User: The target is an AraC family transcriptional regulator from Cohnella rhizosphaerae.

Target sequence: MLSYVHEHYRNEISLYDLADYLNLSRNYVSTLFKNAVGRNFKDYVGEYRFRQACALIQDNPDLKLKEVADQVGCNTEILTRLFTRHAGMLPSDYQQMCKKKEKADD

Starting nanobody, numbered sequentially along the chain: EVQLVESGGGLVQAGGSLRLSCAASGRTFDISRMGWFRQAPGKERTFVARINLSFGSTYYADSVKGRFTISRDNAKNTVYLQMNSLKPEDTAIYYCAAKDYYNPGRSYDYWGQGTQVTVSS

Predicted complex (target, then binder):
Amino acid sequence: MLSYVHEHYRNEISLYDLADYLNLSRNYVSTLFKNAVGRNFKDYVGEYRFRQACALIQDNPDLKLKEVADQVGCNTEILTRLFTRHAGMLPSDYQQMCKKKEKADD
Amino acid sequence: EVQLVESGGGLVQAGGSLRLSCAASGRTFDISRMGWFRQAPGKERTFVARINLSFGSTYYADSVKGRFTISRDNAKNTVYLQMNSLKPEDTAIYYCAAKDYYNPGRSYDYWGQGTQVTVSS
């Protein structure tokens, strides 16, 4: 289940897509996912996209935020909501802190 | 919330090889990057290598390029440092470090206790 999300998160994916992939009912997959992962599917996909965006910015702090959003399968509005929800700051603020830290590492 | 434990240090002759391991435990889902640092006696701790746990990209200090390789296992909770063609100058305490996604203002958030590597001539 997690490998499906990790390979396809850049595309619009739903619980219907995962259930079809596994050839199981949507309700059964929903319960199985929550029990195994500890989170519902939609929340997990959103948080995973956030984490991938963070990792991308950390390695490429000069990358435009539109490109960051595109690479993790969302738009800039969704990216902003993910960062506000999970990091408590705007993606641009996160990016600026990464730029400052990058110079300090060297 | 994250604990790092290094292993694999020891004494090796110049030209030899050694493999360090760093096992992460706790909230390992929160880790975006892991890396290795070293500190020689009387000197400041310096960067050796890092790996991005999301994309697998690696970066090395110039002094170790071509000799050291950072890697991770498929479970993504353990990283390794393969050290080849070791020199006496590589003698140091080697520290594992990890960065989480949530604090972009720090280089690394978690540190191990270190493992001693000694390269004899």
């Amino acid at each position: 289940m997690l490998s499906y999300v990790h390979e396809h998160y850049r595309n619009e994916i739903s619980l219907y897509d995962l259930a079809d992939y596994l050839n199981l009912s949507r309700n059964y997959v929903s319960t199985l996912f929550k029990n195994a992962v500890g989170r519902n599917f939609k929340d997990y996909v959103g948080e995973y996209r956030f984490r991938q965006a963070c990792a991308l910015i950390q390695d490429n702090p000069d990358l435009k935020l539109k490109e960051v959003a595109d690479q993790v399968g969302c738009n800039t509005e969704i990216l902003t909501r993910l960062f506000t929800r999970h990091a408590g700051m705007l993606p641009s603020d996160y990016q600026q802190m990464c730029k400052k830290k990058e110079k300090a590492d060297d | 919330e994250v604990q790092l434990v290094e292993s694999g240090g020891g004494l090796v002759q110049a030209g030899g090889s050694l493999r360090l391991s760093c096992a992460a435990s706790g909230r390992t889902f929160d880790i975006s990057r892991m890396g290795w640092f070293r500190q020689a006696p009387g000197k400041e701790r310096t960067f050796v290598a890092r790996i991005n746990l999301s994309f697998g990209s690696t970066y090395y200090a110039d002094s170790v390029k071509g000799r050291f390789t950072i890697s991770r296992d498929n479970a993504k909770n353990t990283v390794y440092l393969q050290m080849n063609s070791l020199k006496p100058e590589d003698t140091a305490i080697y520290y594992c470090a990890a960065k989480d996604y949530y604090n972009p203002g720090r280089s690394y958030d978690y540190w191990g206790q270190g493992t001693q590597v000694t390269v004899s001539s």

Advisor: The structures and binding outcomes discussed here all come from computation, not measurement.

User: The first trial is R50F. The binder's R50, in CDR2, has no stable contact with the target. Is this variant worth synthesizing if my goal is tighter predicted binding?

Advisor: No, it is predicted to bind worse than the starting design, which remains the baseline. The variant cannot be placed reliably on the target, and the contacts don't explain why.

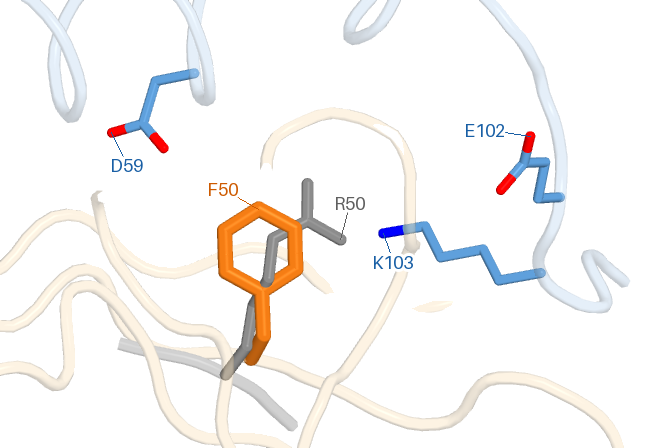
R50F near target D59, E102 and K103, with the old side chain gray, the new one orange and target residues blue. In every panel, a dashed line is a polar contact in that particular model; only those that persist from model to model count as bonds in the text.

User: The binder's N52, in CDR2, hydrogen-bonds to the target's A55 backbone and to D59, which it also rests against. Is N52D likely to hurt the interaction?

Advisor: Yes, it is expected to hurt badly, and no dependable pose emerges. Aspartate presumably fails to replace the amide as a hydrogen-bond donor, while putting a negative charge beside D59.

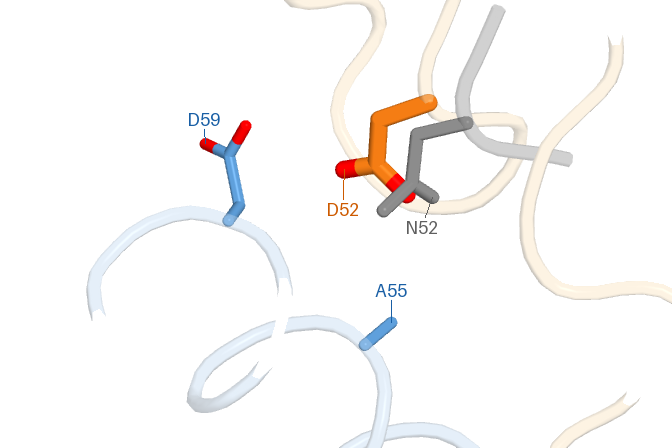
N52D with target A55 and D59.

User: In CDR3, Y101 lies against target R51 and C54, and its backbone hydrogen-bonds to Y94. Would Y101W hurt how the binder sticks?

Advisor: Yes, it's predicted to hurt. The binding arrangement becomes uncertain, perhaps because the larger ring fits poorly.

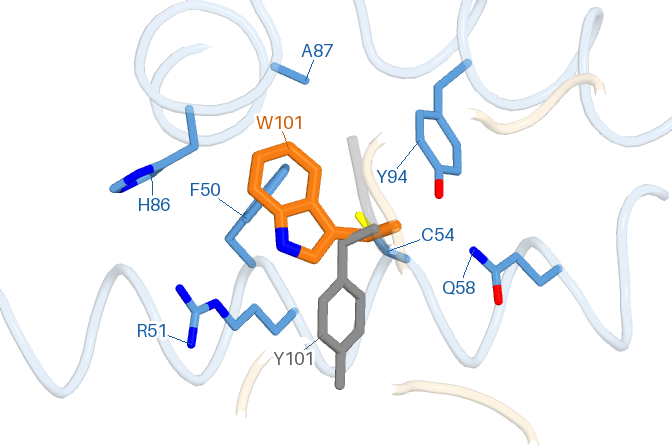
Y101W with target R51, C54 and Y94.

User: Its neighbor Y102 hydrogen-bonds to target E47 and R51 and leans on F50 and H86. Is Y102L worth making?

Advisor: Yes, it is predicted to bind better, and it becomes the baseline. Leucine gives up those hydrogen bonds and nestles against F50 and A87. This nonpolar patch seems to value a compact hydrophobic side chain more than tyrosine's polar contacts.

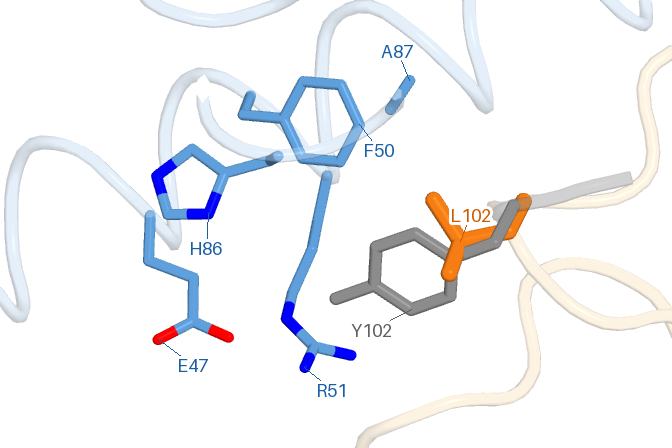
Y102L with target E47, F50, R51, H86 and A87.

User: In this baseline, CDR3's R106 grips the target's C-terminal tail. It touches A104, hydrogen-bonds to the backbones of D105 and D106, and forms a salt bridge with D106. Is R106N likely to weaken the predicted interaction?

Advisor: Yes, it is expected to. Asparagine only rests against target K101. The binder's R33 and R50 also let go of D106, and R33 loses its bond to the Q58 backbone. The long, positive arginine probably holds the acidic tail where other binder residues can reach it.

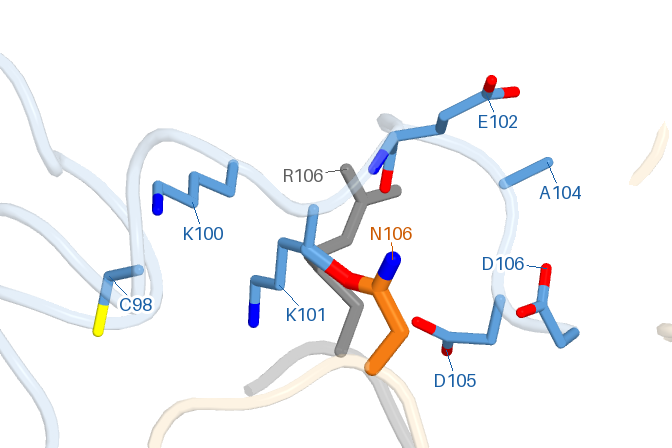
R106N with target K101, A104, D105 and D106.

User: Y108, also in CDR3, lies against target D105 and D106, hydrogen-bonding to D105 through its backbone and to D106 as well. Would Y108I hurt binding?

Advisor: Yes, it's predicted to hurt greatly. Isoleucine makes no lasting contact, the binder's F37 and R106 lose contacts with D105, and its N103 loses a backbone bond to Q58. Tyrosine's flat ring and hydroxyl may support the tail in a way that a branched hydrocarbon cannot.

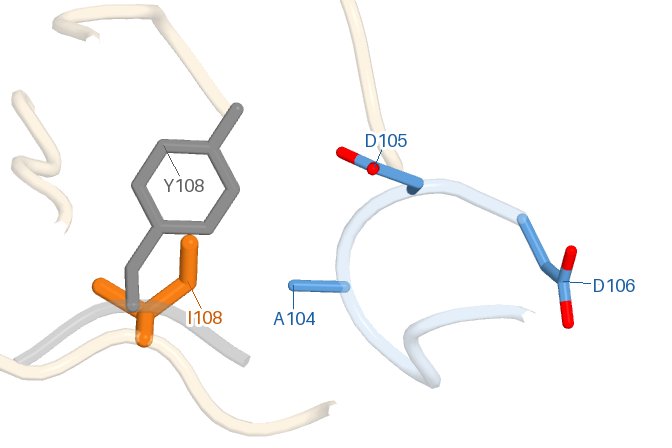
Y108I with target A104, D105 and D106.

User: The binder's Y101 now touches target R51, C54 and A55, with its backbone bond to Y94. Is Y101R worth synthesizing?

Advisor: No, it is expected to bind far worse, and the modelled complex has no trustworthy arrangement. Replacing a ring with a flexible, positive chain beside R51 may both spoil the packing and add repulsion.

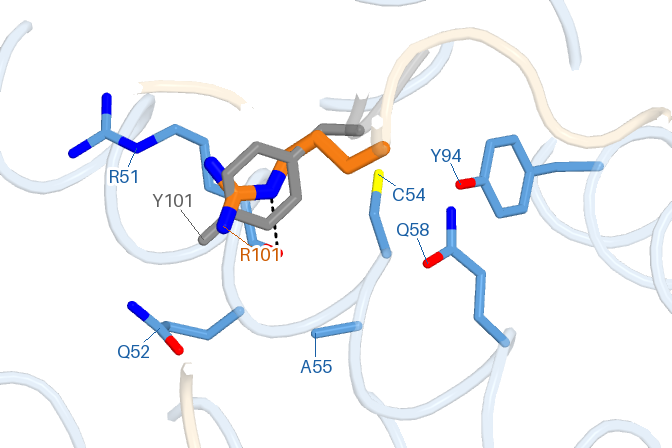
Y101R with target R51, C54, A55 and Y94.

User: D100, in CDR3, only grazes target Q58. Is D100G likely to harm the interaction?

Advisor: No, it is actually predicted to help, and the baseline now carries both Y102L and D100G. The glycine backbone hydrogen-bonds to Q58. Dropping a little-used charged side chain may let the loop settle against the target's helix.

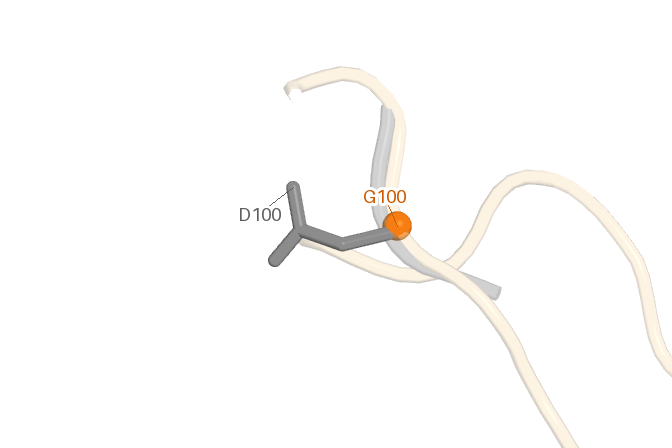
D100G, with no target residue close enough to be drawn.

User: S32, in CDR1, also hydrogen-bonds to target Q58. Would S32T hurt how the binder holds on?

Advisor: No, no real effect is predicted, so the baseline keeps serine. Threonine preserves the bond and adds packing on R51 and A55. The binder's F29 gains contact with E47 and Y48, and its I31 forms a backbone bond to R51, but its D30 loses a salt bridge to R51. These changes may cancel out.

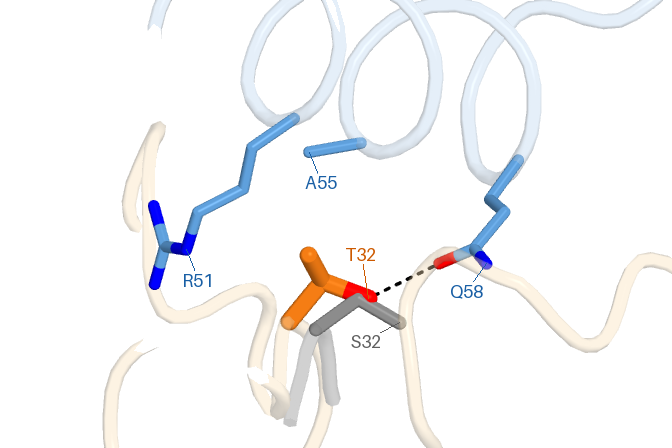
S32T with target R51, A55 and Q58.

User: S54, in CDR2, hydrogen-bonds to target Q52. Is S54I worth making for tighter predicted binding?

Advisor: No, it is predicted to bind worse. Isoleucine touches A55 but cannot keep the bond to Q52, and that nonpolar contact seems a poor trade for the hydroxyl.

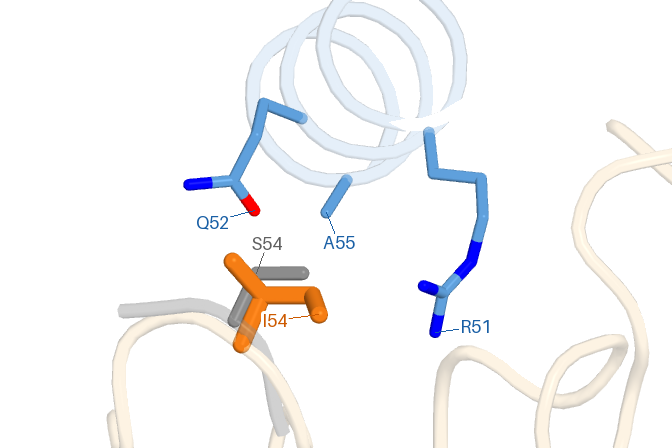
S54I with target R51, Q52 and A55.

User: F29, in CDR1, rests on target Y44 and R51, and its backbone hydrogen-bonds to R51. Is F29D likely to damage the interaction?

Advisor: No, the modelled interaction stays about the same, and the substitution isn't kept. The packing disappears while the backbone bond survives, suggesting that the ring contributes little.

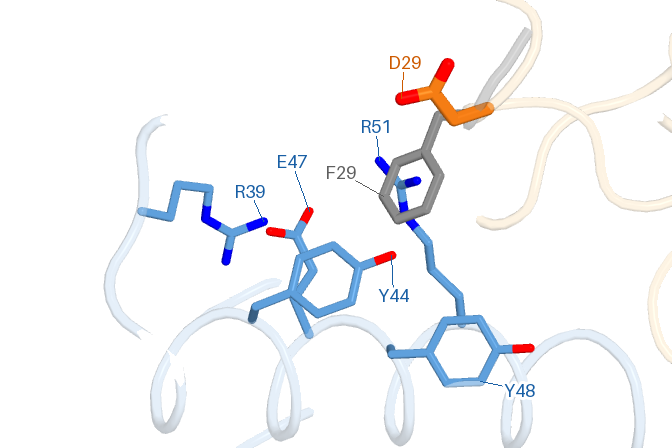
F29D with target Y44 and R51.

User: S107, in CDR3, just brushes target K103 and D105. Would S107Y hurt binding?

Advisor: Yes, it's predicted to hurt a lot. Tyrosine lies against D105, but the binder's R106 loses its contact with A104 and its backbone bond to D105, and N103 loses its bond to Q58. The bulky ring probably disturbs how loop and tail fit together.

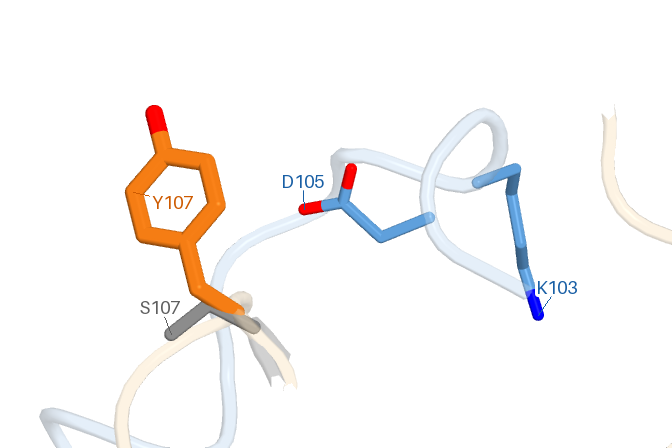
S107Y with target K103 and D105.

User: Back to the binder's F29, with its packing on target Y44 and R51 and backbone bond to R51. Is F29W worth synthesizing?

Advisor: Probably not; predicted binding looks unchanged, so phenylalanine stays. Tryptophan rests on R51 but loses Y44 and the backbone bond. Even that bond appears dispensable.

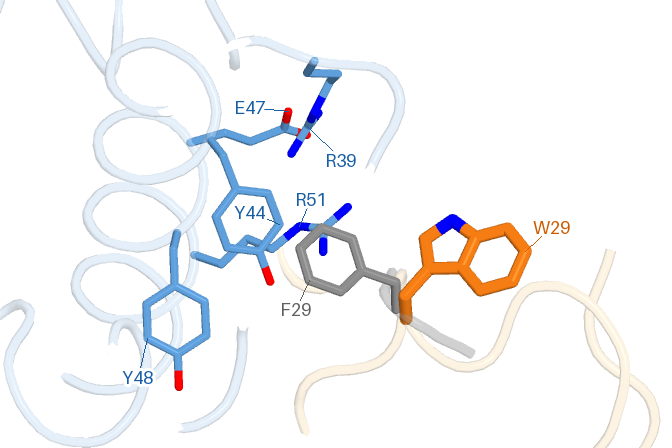
F29W with target Y44, Y48 and R51.

User: Is S32A likely to hurt, given the hydrogen bond from the binder's serine to target Q58?

Advisor: Yes, it is expected to hurt. Alanine scarcely reaches Q58, and the binder's N103 loses its backbone bond to the same residue. Since threonine is tolerated, the hydroxyl is probably what counts.

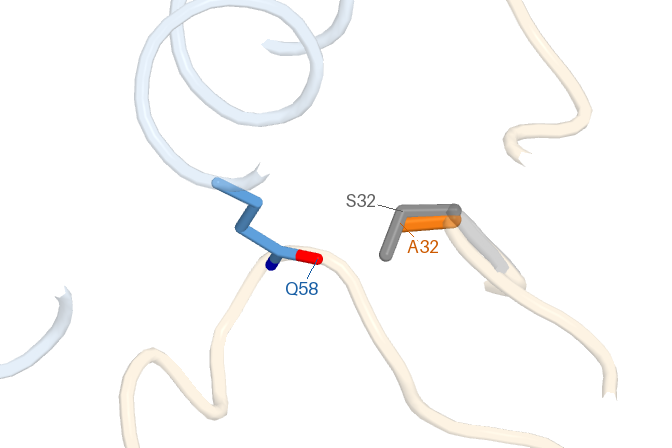
S32A with target Q58.

User: The baseline's Y101 sits against target R51 and C54, its backbone bonded to Y94. Would Y101L hurt how it sticks?

Advisor: Yes, it's predicted to hurt severely. Leucine keeps those contacts, so they don't explain the drop. Farther along, the binder's R106 loses its salt bridge and hydrogen bond to target D106, hinting that tyrosine helps position the rest of CDR3.

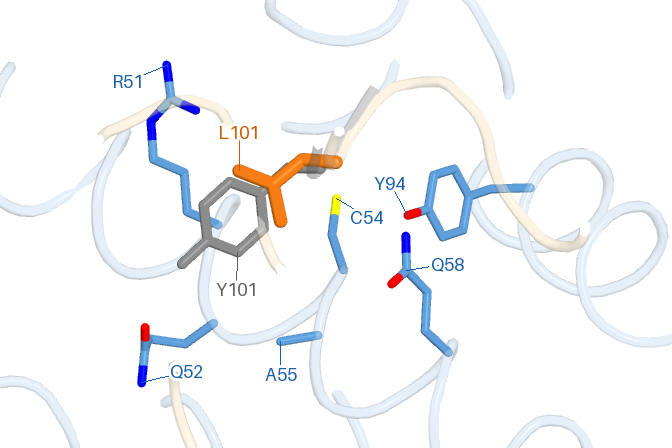
Y101L with target R51, C54 and Y94.

User: F29K replaces the binder residue that lies on target Y44 and R51 and bonds to R51 through its backbone. Is it worth making?

Advisor: Probably not; expected binding is about the same, and the baseline stands. Lysine hardly touches R51, while the binder's W111 gains contact with target D105. With acidic, basic and aromatic replacements all tolerated, position 29 seems to carry little weight.

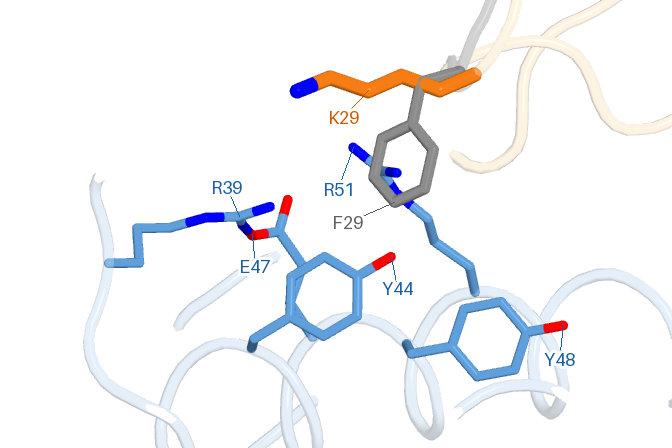
F29K with target Y44, E47 and R51.

User: Y101 still packs against target R51 and C54 and makes its backbone bond to Y94. Is Y101W likely to hurt now that the baseline has Y102L and D100G?

Advisor: Yes, it is predicted to hurt badly. This time tryptophan has a defined pose, keeping those contacts and adding A55, so the contacts don't account for the loss. Tyrosine's particular shape and hydroxyl may be what tryptophan, leucine and arginine all fail to reproduce.

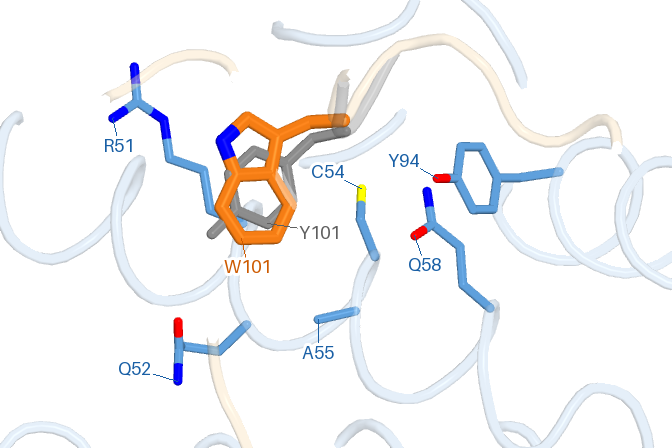
Y101W with target R51, C54, A55 and Y94.

User: Which design comes out best overall?

Advisor: The one with Y102L and D100G. It is predicted to bind far better than the starting design, with moderate confidence in the modelled interface.

Final sequence: EVQLVESGGGLVQAGGSLRLSCAASGRTFDISRMGWFRQAPGKERTFVARINLSFGSTYYADSVKGRFTISRDNAKNTVYLQMNSLKPEDTAIYYCAAKGYLNPGRSYDYWGQGTQVTVSS

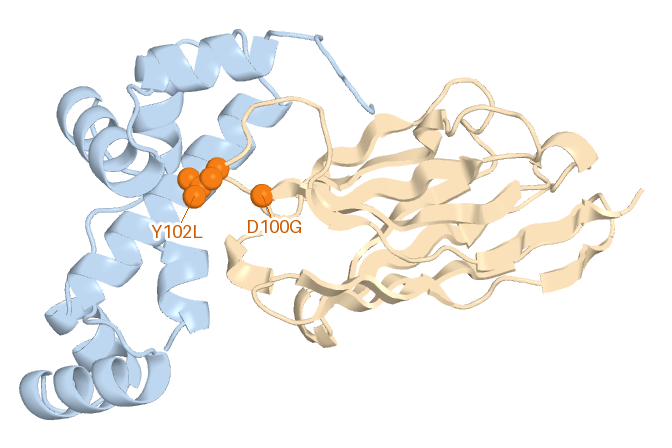
The final complex, with the target pale blue, the binder pale orange and the side chains that differ from the start as orange spheres.

User: What does this target want from a binder?

Advisor: Against the target's helices, the predictions favor tyrosine at binder position 101, beside R51 and C54, and leucine at 102, against F50 and A87. They favor glycine at 100, whose backbone reaches target Q58, and a small hydroxyl side chain at 32 for the same partner. In CDR2, they favor a neutral amide at 52 for target A55 and D59, and serine at 54 for Q52.

At the acidic tail, they favor the binder's R106 and Y108 holding target D105 and D106, with a small residue at 107 between them. The binder's R33 and R50 also form salt bridges to D106 in the final model.

Binder position 29 looks free to vary. The predictions argue against replacing Y101, putting a negative charge next to target D59, adding bulk at 107, removing the positive charge at 50 or 106, or trading the hydroxyl-bearing residues at 32, 54 and 108 for nonpolar ones.